# Designing a minibinder for fluoroacetyl-CoA thioesterase

A helical proline marks this site on the target, fluoroacetyl-CoA thioesterase from Eubacteriales. Nearby runs a strand whose backbone is open to hydrogen bonding. The binder is a 63-residue miniprotein.

Target sequence: MDFGIKEGIKNTMEFTVTHADTADAAGNKGINVLASPVMICWIEQTCLKAVLPLLPEGYDTVGTSFNFLHLAATPVGQKVRVEAELTEVVKGKMLTFEVKVYDEKGKICKGTHGRAVVNREQFFGNL

Starting binder: SKLVIEFTFESLPGSKKFIYFSSLADAFLANKNYAISFSEERVKKDGKDYFKFRVVIFEKEED

The predicted pose of the binder on its target:
């Protein structure tokens, strides 16, 4: 099925680091900076929201891969900007995003994220 | 860049292993000399979905 999803689609989201977003809150006591898993969740949201509005009812995307380099810690209270660009579409449904993430001091993460378009009932009905 | 620690593991969806190992890695990130590489890939084995994770902590190269 061709969903009309094309390379070049971009999305940007901004988040503010709260204590709940820290490694300390995740159980690594004393490490009061943005946790890598939370940042990855923000990246996934940014990529999902770039393409979800283009999909017909009953379709979604699921994460298939990521490869990220996390370069710097970000303290509570700083703003984090996630920039995503769709750079590859294979068979109209296998999507690769290039991602860059910035805090107030500069780039904190770069890499790629893969997602696949799925039929929601077919995919989640097998869980 | 110089490897310090590497964790490689497979898990079922919803596993807490990634959170555990990534939280340990975040302690190193507080020191500006380190960076963390995170990889995930969804794979199928015997009709079931698994995630293959790799978490690498390494010293940054001077730029």
């Amino acid at each position: 099925m061709d969903f009309g999803i094309k390379e070049g689609i971009k999305n940007t989201m901004e988040f503010t680091v709260t204590h709940a977003d820290t490694a300390d809150a995740a159980g690594n006591k004393g490490i009061n900076v943005l946790a890598s898993p939370v940042m990855i969740c923000w990246i996934e949201q940014t990529c999902l929201k770039a393409v979800l509005p283009l999909l017909p009812e009953g379709y979604d995307t699921v994460g298939t891969s990521f490869n990220f380099l996390h370069l710097a810690a970000t303290p509570v209270g700083q703003k984090v900007r996630v920039e995503a660009e769709l750079t590859e579409v294979v068979k109209g449904k296998m999507l690769t995003f290039e991602v860059k993430v910035y805090d107030e001091k500069g780039k904190i993460c770069k890499g790629t994220h893969g997602r696949a378009v799925v039929n929601r009932e077919q995919f989640f009905g097998n869980l | 860049s110089k490897l310090v620690i590497e964790f490689t593991f497979e898990s079922l969806p919803g596993s807490k292993k990634f959170i555990y190992f990534s939280s340990l890695a975040d302690a190193f990130l507080a020191n500006k000399n380190y960076a963390i590489s995170f990889s995930e890939e969804r794979v199928k084995k015997d009709g079931k979905d698994y995630f293959k994770f790799r978490v690498v902590i390494f010293e940054k190269e001077e730029d």

All structures and binding outcomes here are computed predictions, not measurements.

Initially, the binder's helix lies over target Pro37, and its second strand pairs with the target strand from Thr64 to His70. Each candidate adds mutations to the working design, the best binder so far, and replaces it only if predicted to bind better.

## The helix over target Pro37

Where does Ser23Asn + Asp26Thr stand relative to the starting binder?

Result: Far ahead in predicted binding, and it becomes the working design. Binder Ser23 only grazes the target, whereas Asn23 rests against target Pro37 and hydrogen-bonds through its backbone to target Asn28. Binder Thr26 keeps the aspartate's hydrogen bonds to target Ser36 and touches target Ala23 instead of Ala35. Binder Phe18 leaves the proline. Keeping those bonds without burying a charge may help, though neither mutation is tested alone.

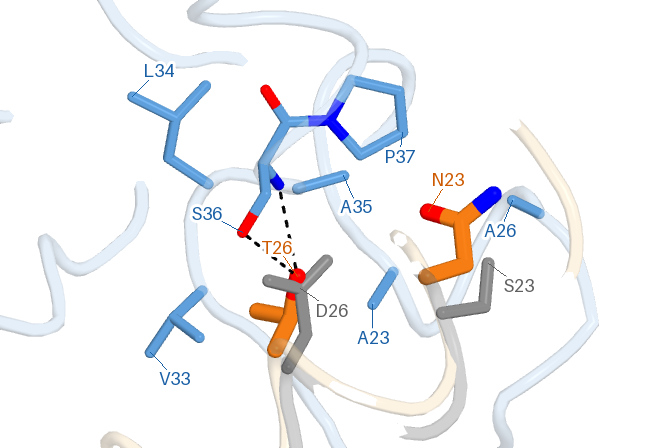
Ser23Asn and Asp26Thr near target Ala23, Ser36 and Pro37, with old side chains gray, new ones orange and target residues blue. These views use one predicted model apiece and draw its polar contacts as dashes; the text goes by what most predictions agree on, which may be fewer bonds.

Would Leu29Met + Ser37Lys + Glu40Asp bind better or worse than the working design?

Result: Far worse in the prediction, so it is dropped. Binder Met29 keeps the leucine's contacts with target His70, Ala72 and Ala73 and adds Leu71. Lys37, like the serine, hardly engages. Asp40 adds contact with target Ser65 and a hydrogen bond to the Phe66 backbone. Elsewhere, binder Ile19 leaves target Pro37, and binder Arg42 loses its backbone bond to target Thr64. The additions may come with a poorer overall fit.

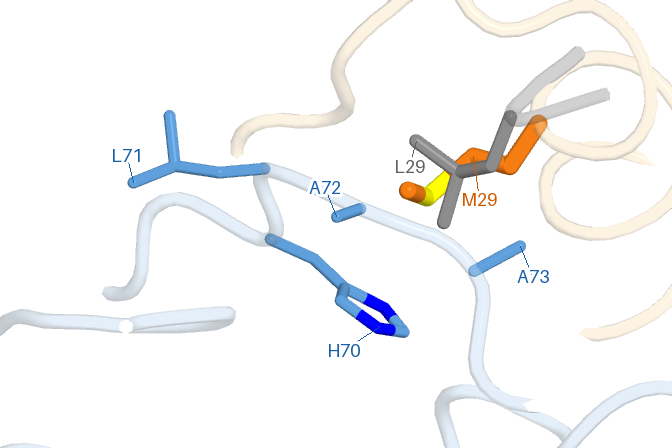
Leu29Met beside target His70, Leu71, Ala72 and Ala73.

What would you anticipate from Ser22Asp + Phe58Asn?

Result: A steep predicted decline, and the pair is discarded. Binder Ser22 normally sits against target Pro37, and binder Phe58 against target Leu69. This candidate cannot be placed reliably, so its contacts are unknown. Pressing a charge against proline or removing an aromatic partner from leucine could each be costly.

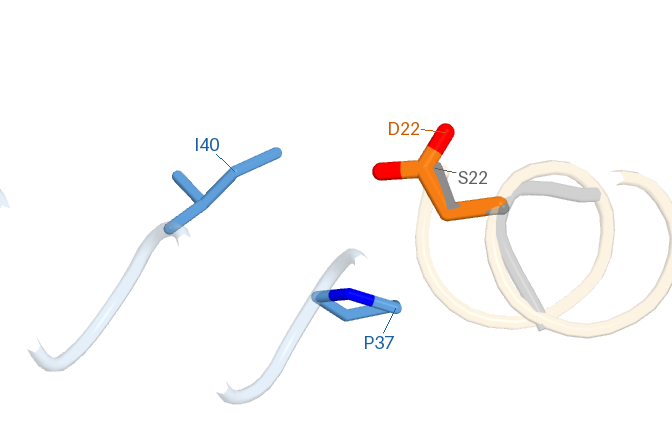
Ser22Asp with target Pro37 and Ile40.

## The second strand and the neighboring helix

Would Ser22Ala + Ile36Val + Phe38Leu tighten or loosen the grip on the target?

Result: Tighten it, the prediction says, and all three carry forward. Binder Ala22 keeps the contact with target Pro37, and Val36 keeps the backbone bond to target His70. Binder Leu38 gives up the phenylalanine's contact with His70 but still meets target Ser36 and Ile40 and pairs with Phe68. With no contacts added, the gain may reflect a better fit of smaller nonpolar side chains, or alanine's preference for helices.

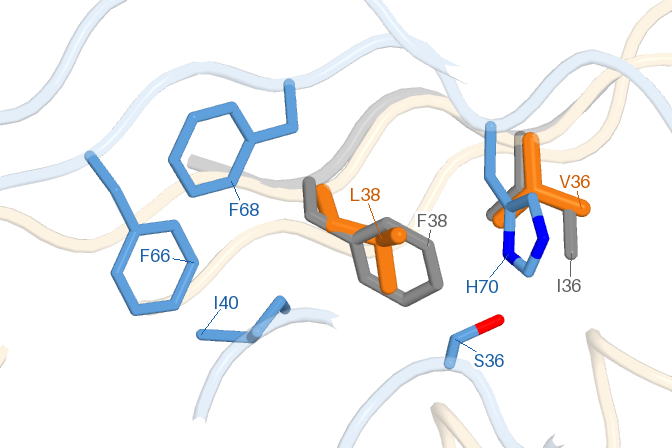
Phe38Leu and Ile36Val near target Ser36, Ile40, Phe68 and His70.

Does Ala27Gly + Arg42Gln gain or lose affinity?

Result: Neither; predicted affinity is about the same, and the working design stays. Binder Gly27 largely loses the alanine's contact with target Ile31. Gln42 gives up the arginine's backbone bond and packing with target Thr64. Binder Phe51 now reaches Thr64 and binder Thr26 meets target Ala35, perhaps compensating.

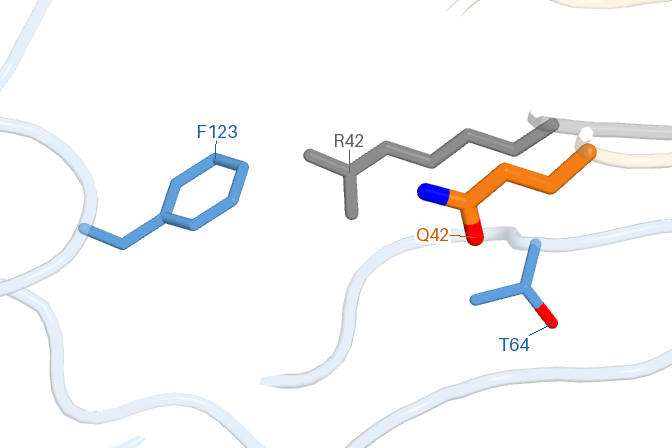
Arg42Gln with target Thr64 and Phe123.

Could Leu24Val + Leu29Met + Glu41Lys boost binding?

Result: No, it is expected to reduce binding and is set aside. Binder Met29 touches the same target residues as the leucine, while positions 24 and 41 remain peripheral. Binder Thr26 even gains target Ala35. The contacts do not explain the loss, though valine is less comfortable than leucine in a helix.

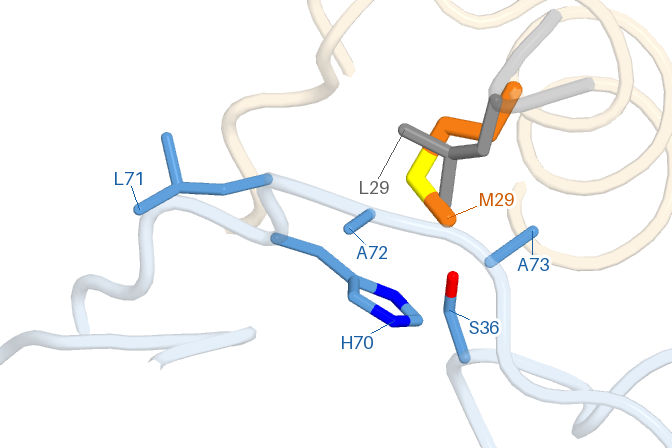
Leu29Met near target Ser36, His70, Ala72 and Ala73.

Where does Glu10Asp + Ala30Leu + Arg42Pro stand against the working design?

Result: Ahead in predicted binding, so it becomes the working design. Binder Leu30 reaches target Val33, a nonpolar contact the alanine lacks. Pro42 gives up the arginine's backbone bond and packing with target Thr64, but binder Phe51 settles against that residue. Binder Thr26 gains target Ala35, and binder Glu40 no longer lies near the like charge of target Glu44. Position 10 stays off the interface. The Phe51 and Thr26 contacts brought no net gain earlier, so Leu30 and reduced repulsion are plausible contributors.

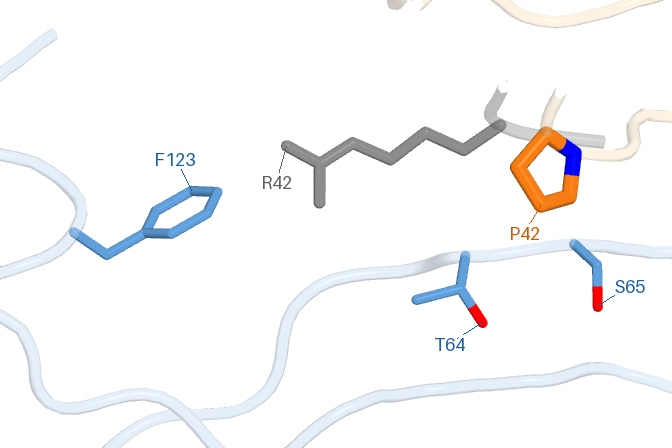
Arg42Pro near target Thr64, Ser65 and Phe123.

## The pairing around target Phe66

Would Lys16Arg + Ile19Val + Glu40Ala bind better or worse?

Result: Neither; modeled binding is about the same, and nothing is adopted. Binder position 16 has no lasting target contact with either residue. Val19 still touches target Pro37, and Ala40 keeps both the backbone bond and the contact with target Phe66. The glutamate's carboxylate appears dispensable.

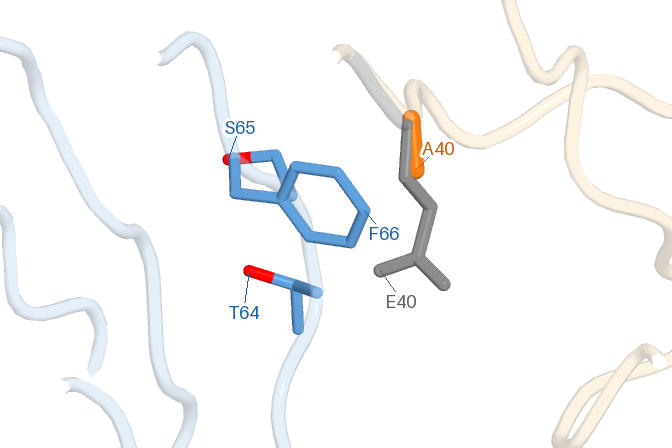
Glu40Ala beside target Thr64, Ser65 and Phe66.

What outcome would you expect from Phe18Val + Ser37Gly + Glu41Gln?

Result: A predicted decline, and the working design stays. Binder Phe18 nestles against target Ile40 and Phe66, but Val18 holds neither. Positions 37 and 41 remain marginal. Binder Phe53 picks up target Phe66, while binder Leu38 loses target Ser36 and binder Phe51 loses target Thr64. Valine is probably too short for this hydrophobic patch, and glycine may also loosen the strand.

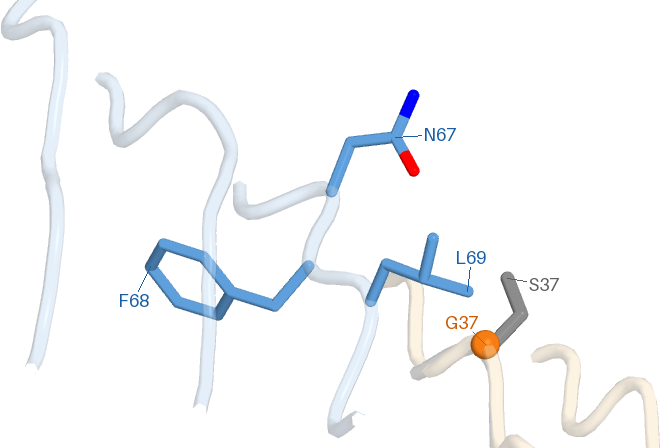
Ser37Gly opposite target Asn67, Phe68 and Leu69.

Would Tyr20Arg + Val36Ile + Glu40Met tighten or loosen the grip?

Result: Neither, according to the prediction, so it is not kept. Binder position 20 stays out of contact, and Ile36 makes the same backbone bond to target His70. Met40 keeps target Phe66 and spreads onto Thr64 and Ser65, while binder Thr26 loses target Ala35. The wider contact at position 40 brings no net benefit.

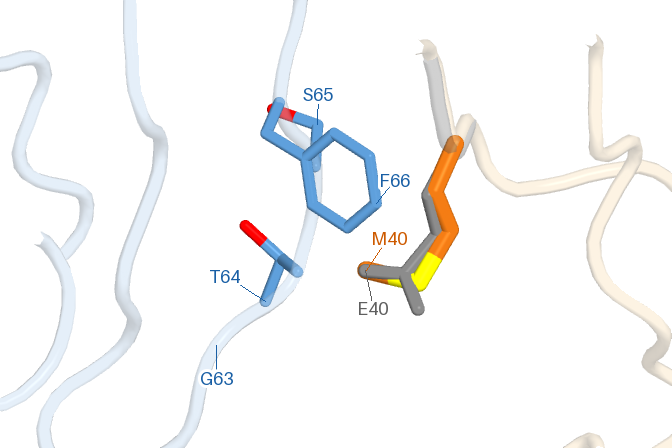
Glu40Met along target Gly63, Thr64, Ser65 and Phe66.

Does Asn23Leu + Ser39Gly + Glu40Leu gain or lose affinity?

Result: It loses predicted affinity and is dropped. Binder Leu23 retains the asparagine's contacts and adds target Ala23 and Ala26, and Leu40 adds target Ser65. Gly39 largely loses the serine's contact with target Asn67, although binder Arg54 now hydrogen-bonds there. Binder Phe51 leaves target Thr64. A flexible glycine in the pairing strand may outweigh the added packing.

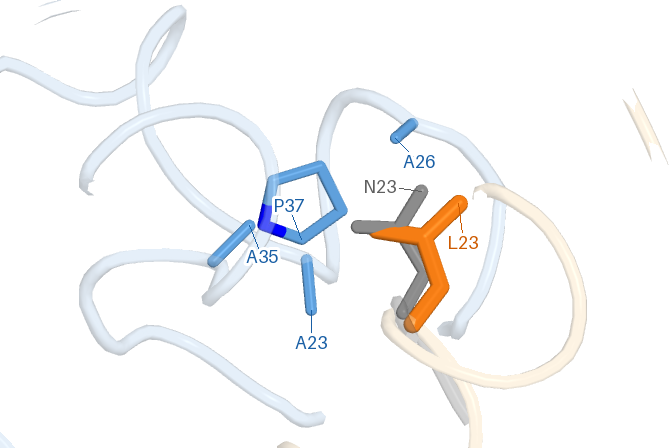
Asn23Leu among target Ala23, Ala26, Ala35 and Pro37.

Could Ser37Ala + Glu40Ala strengthen binding?

Result: No, predicted binding stays level, and the working design is unchanged. Binder Ala37 is as marginal as the serine, and Ala40 again preserves the pairing and contact with target Phe66. Binder Phe58 loses target Leu69 without apparent cost, suggesting that this contact is not essential.

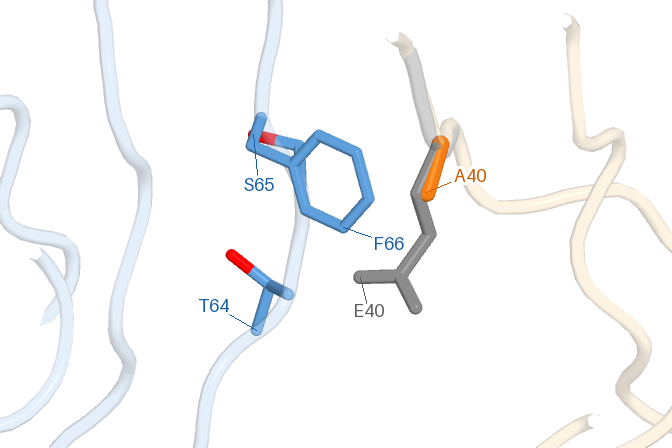
Glu40Ala against target Thr64, Ser65 and Phe66.

## The flanks of the helix and strand

Where does Ile19Val + Lys32Pro stand relative to the working design?

Result: Level in predicted binding, so it is not carried forward. Binder Val19 meets target Pro37 as the isoleucine does. Position 32 lies in a binder loop, with no persistent target contact before or after.

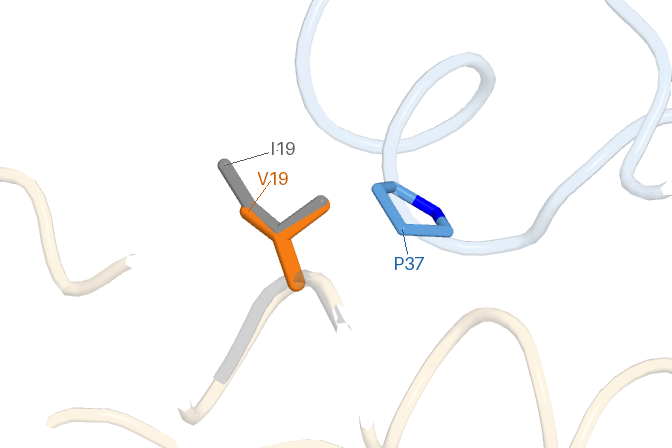
Ile19Val beside target Pro37.

Would Asn23Asp + Ala35Ile + Ser37Arg bind better or worse?

Result: About the same in the prediction, and it is not adopted. Binder Asp23 keeps the contacts with target Asn28 and Pro37, and binder Ile35 touches target Leu71 as the alanine does. Arg37 reaches beyond the serine to hydrogen-bond with target Asn67 and lean on Leu69. However, binder Phe58 loses Leu69, and binder Lys60 loses its bond to the Leu71 backbone. Gains and losses may cancel.

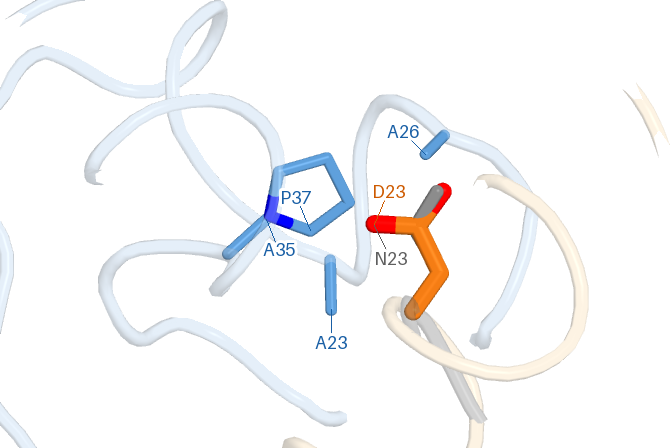
Asn23Asp near target Ala23, Ala26, Ala35 and Pro37.

What would you anticipate from Leu24Ile + Ala27Asp + Glu40Leu?

Result: A decline in predicted binding, so the working design stays. Binder Ile24, like the leucine, only skims target Asn28. Asp27 keeps the alanine's contact with target Ile31, putting a charge against a nonpolar side chain. Leu40 again adds target Ser65, and binder Phe51 again leaves target Thr64. The misplaced charge, a branched residue in the helix or Leu40 could each contribute.

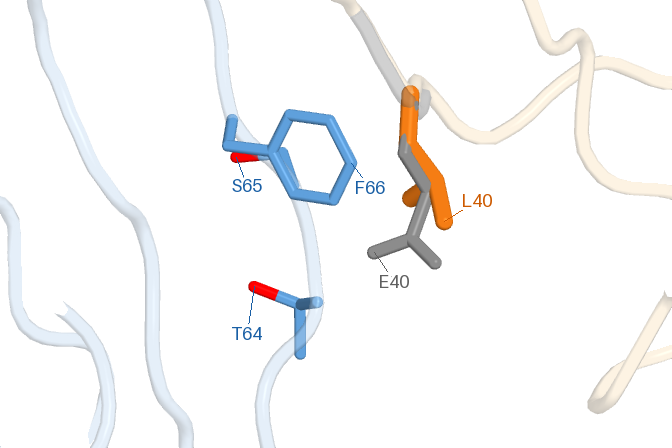
Glu40Leu beside target Thr64, Ser65 and Phe66.

Would Leu29Ile + Leu30Tyr + Ser39Asn tighten or loosen the grip?

Result: Loosen it greatly, by prediction, and it is discarded. Binder Ile29 keeps the leucine's partners. Tyr30 retains target Val33 and adds Ile31 and a hydrogen bond to the Asn32 backbone. Asn39 adds a hydrogen bond to the serine's contact with target Asn67. These richer contacts leave the loss unexplained; strain from the branched isoleucine or bulky tyrosine is one possibility.

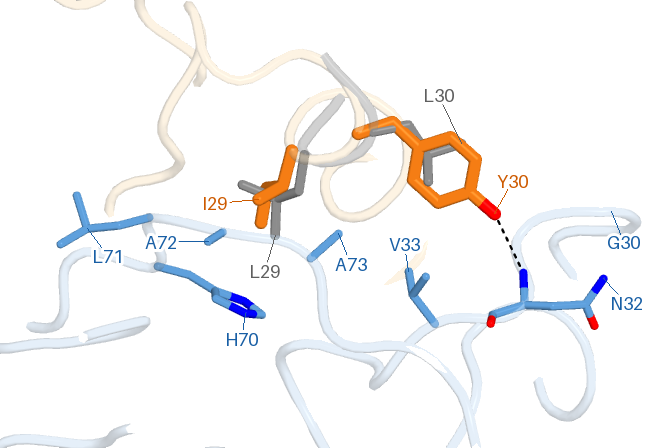
Leu29Ile and Leu30Tyr near target Asn32, Val33, His70, Ala72 and Ala73.

Does Ser39Gln + Glu41Gln gain or lose affinity?

Result: Neither; predicted affinity is essentially unchanged, and the working design stays. Binder Gln39 lies against target Asn67 as the serine does, and position 41 still only brushes the target strand. Both sites seem to accept glutamine.

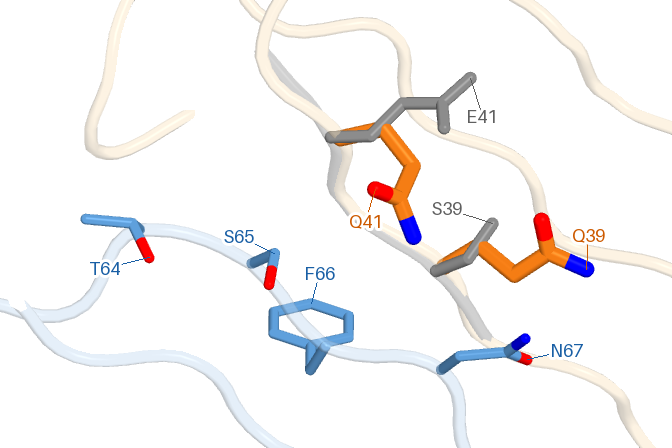
Ser39Gln and Glu41Gln along target Thr64, Ser65, Phe66 and Asn67.

## The whole interface

The best design carries Glu10Asp + Ser22Ala + Ser23Asn + Asp26Thr + Ala30Leu + Ile36Val + Phe38Leu + Arg42Pro. It is predicted to bind far better than the starting binder, with a confidently modeled interface.

Final binder: SKLVIEFTFDSLPGSKKFIYFANLATAFLLNKNYAVSLSEEPVKKDGKDYFKFRVVIFEKEED

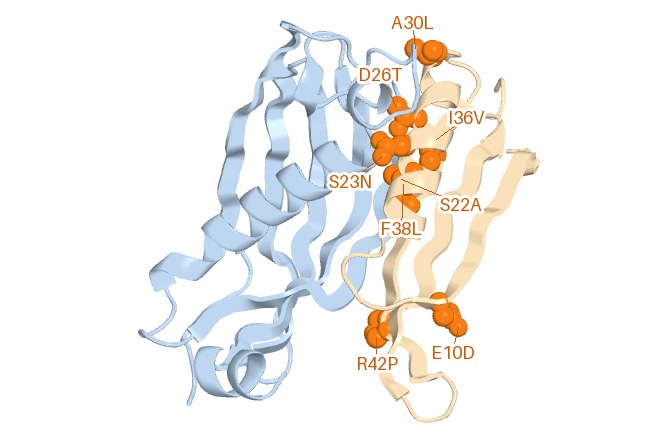
The final complex, with the target pale blue, the binder pale orange and side chains that differ from the start shown as orange spheres.

On the binder's helix, the predictions favor a large hydrophobic residue, Phe18, against target Ile40 and Phe66. Isoleucine or valine at 19, alanine at 22, and asparagine or aspartate at 23 surround target Pro37. Threonine at 26 hydrogen-bonds to target Ser36. Leucines at 29 and 30 cover the target's His70 to Ala73 stretch and Val33.

On the second strand, the predictions favor backbone pairing from binder positions 36, 38 and 40 to target His70, Phe68 and Phe66. Valine or isoleucine suits 36, leucine suits 38, and glutamate, alanine or methionine serves at 40. Position 42 needs no backbone bond.

The predictions argue against shrinking binder Phe18, replacing Leu24 or Leu29, placing aspartate at 22 or 27, putting glycine in the pairing strand, and using leucine or aspartate at 40. Each warning comes from combined mutations, so individual blame is uncertain. Extra contacts alone are no assurance of better predicted binding.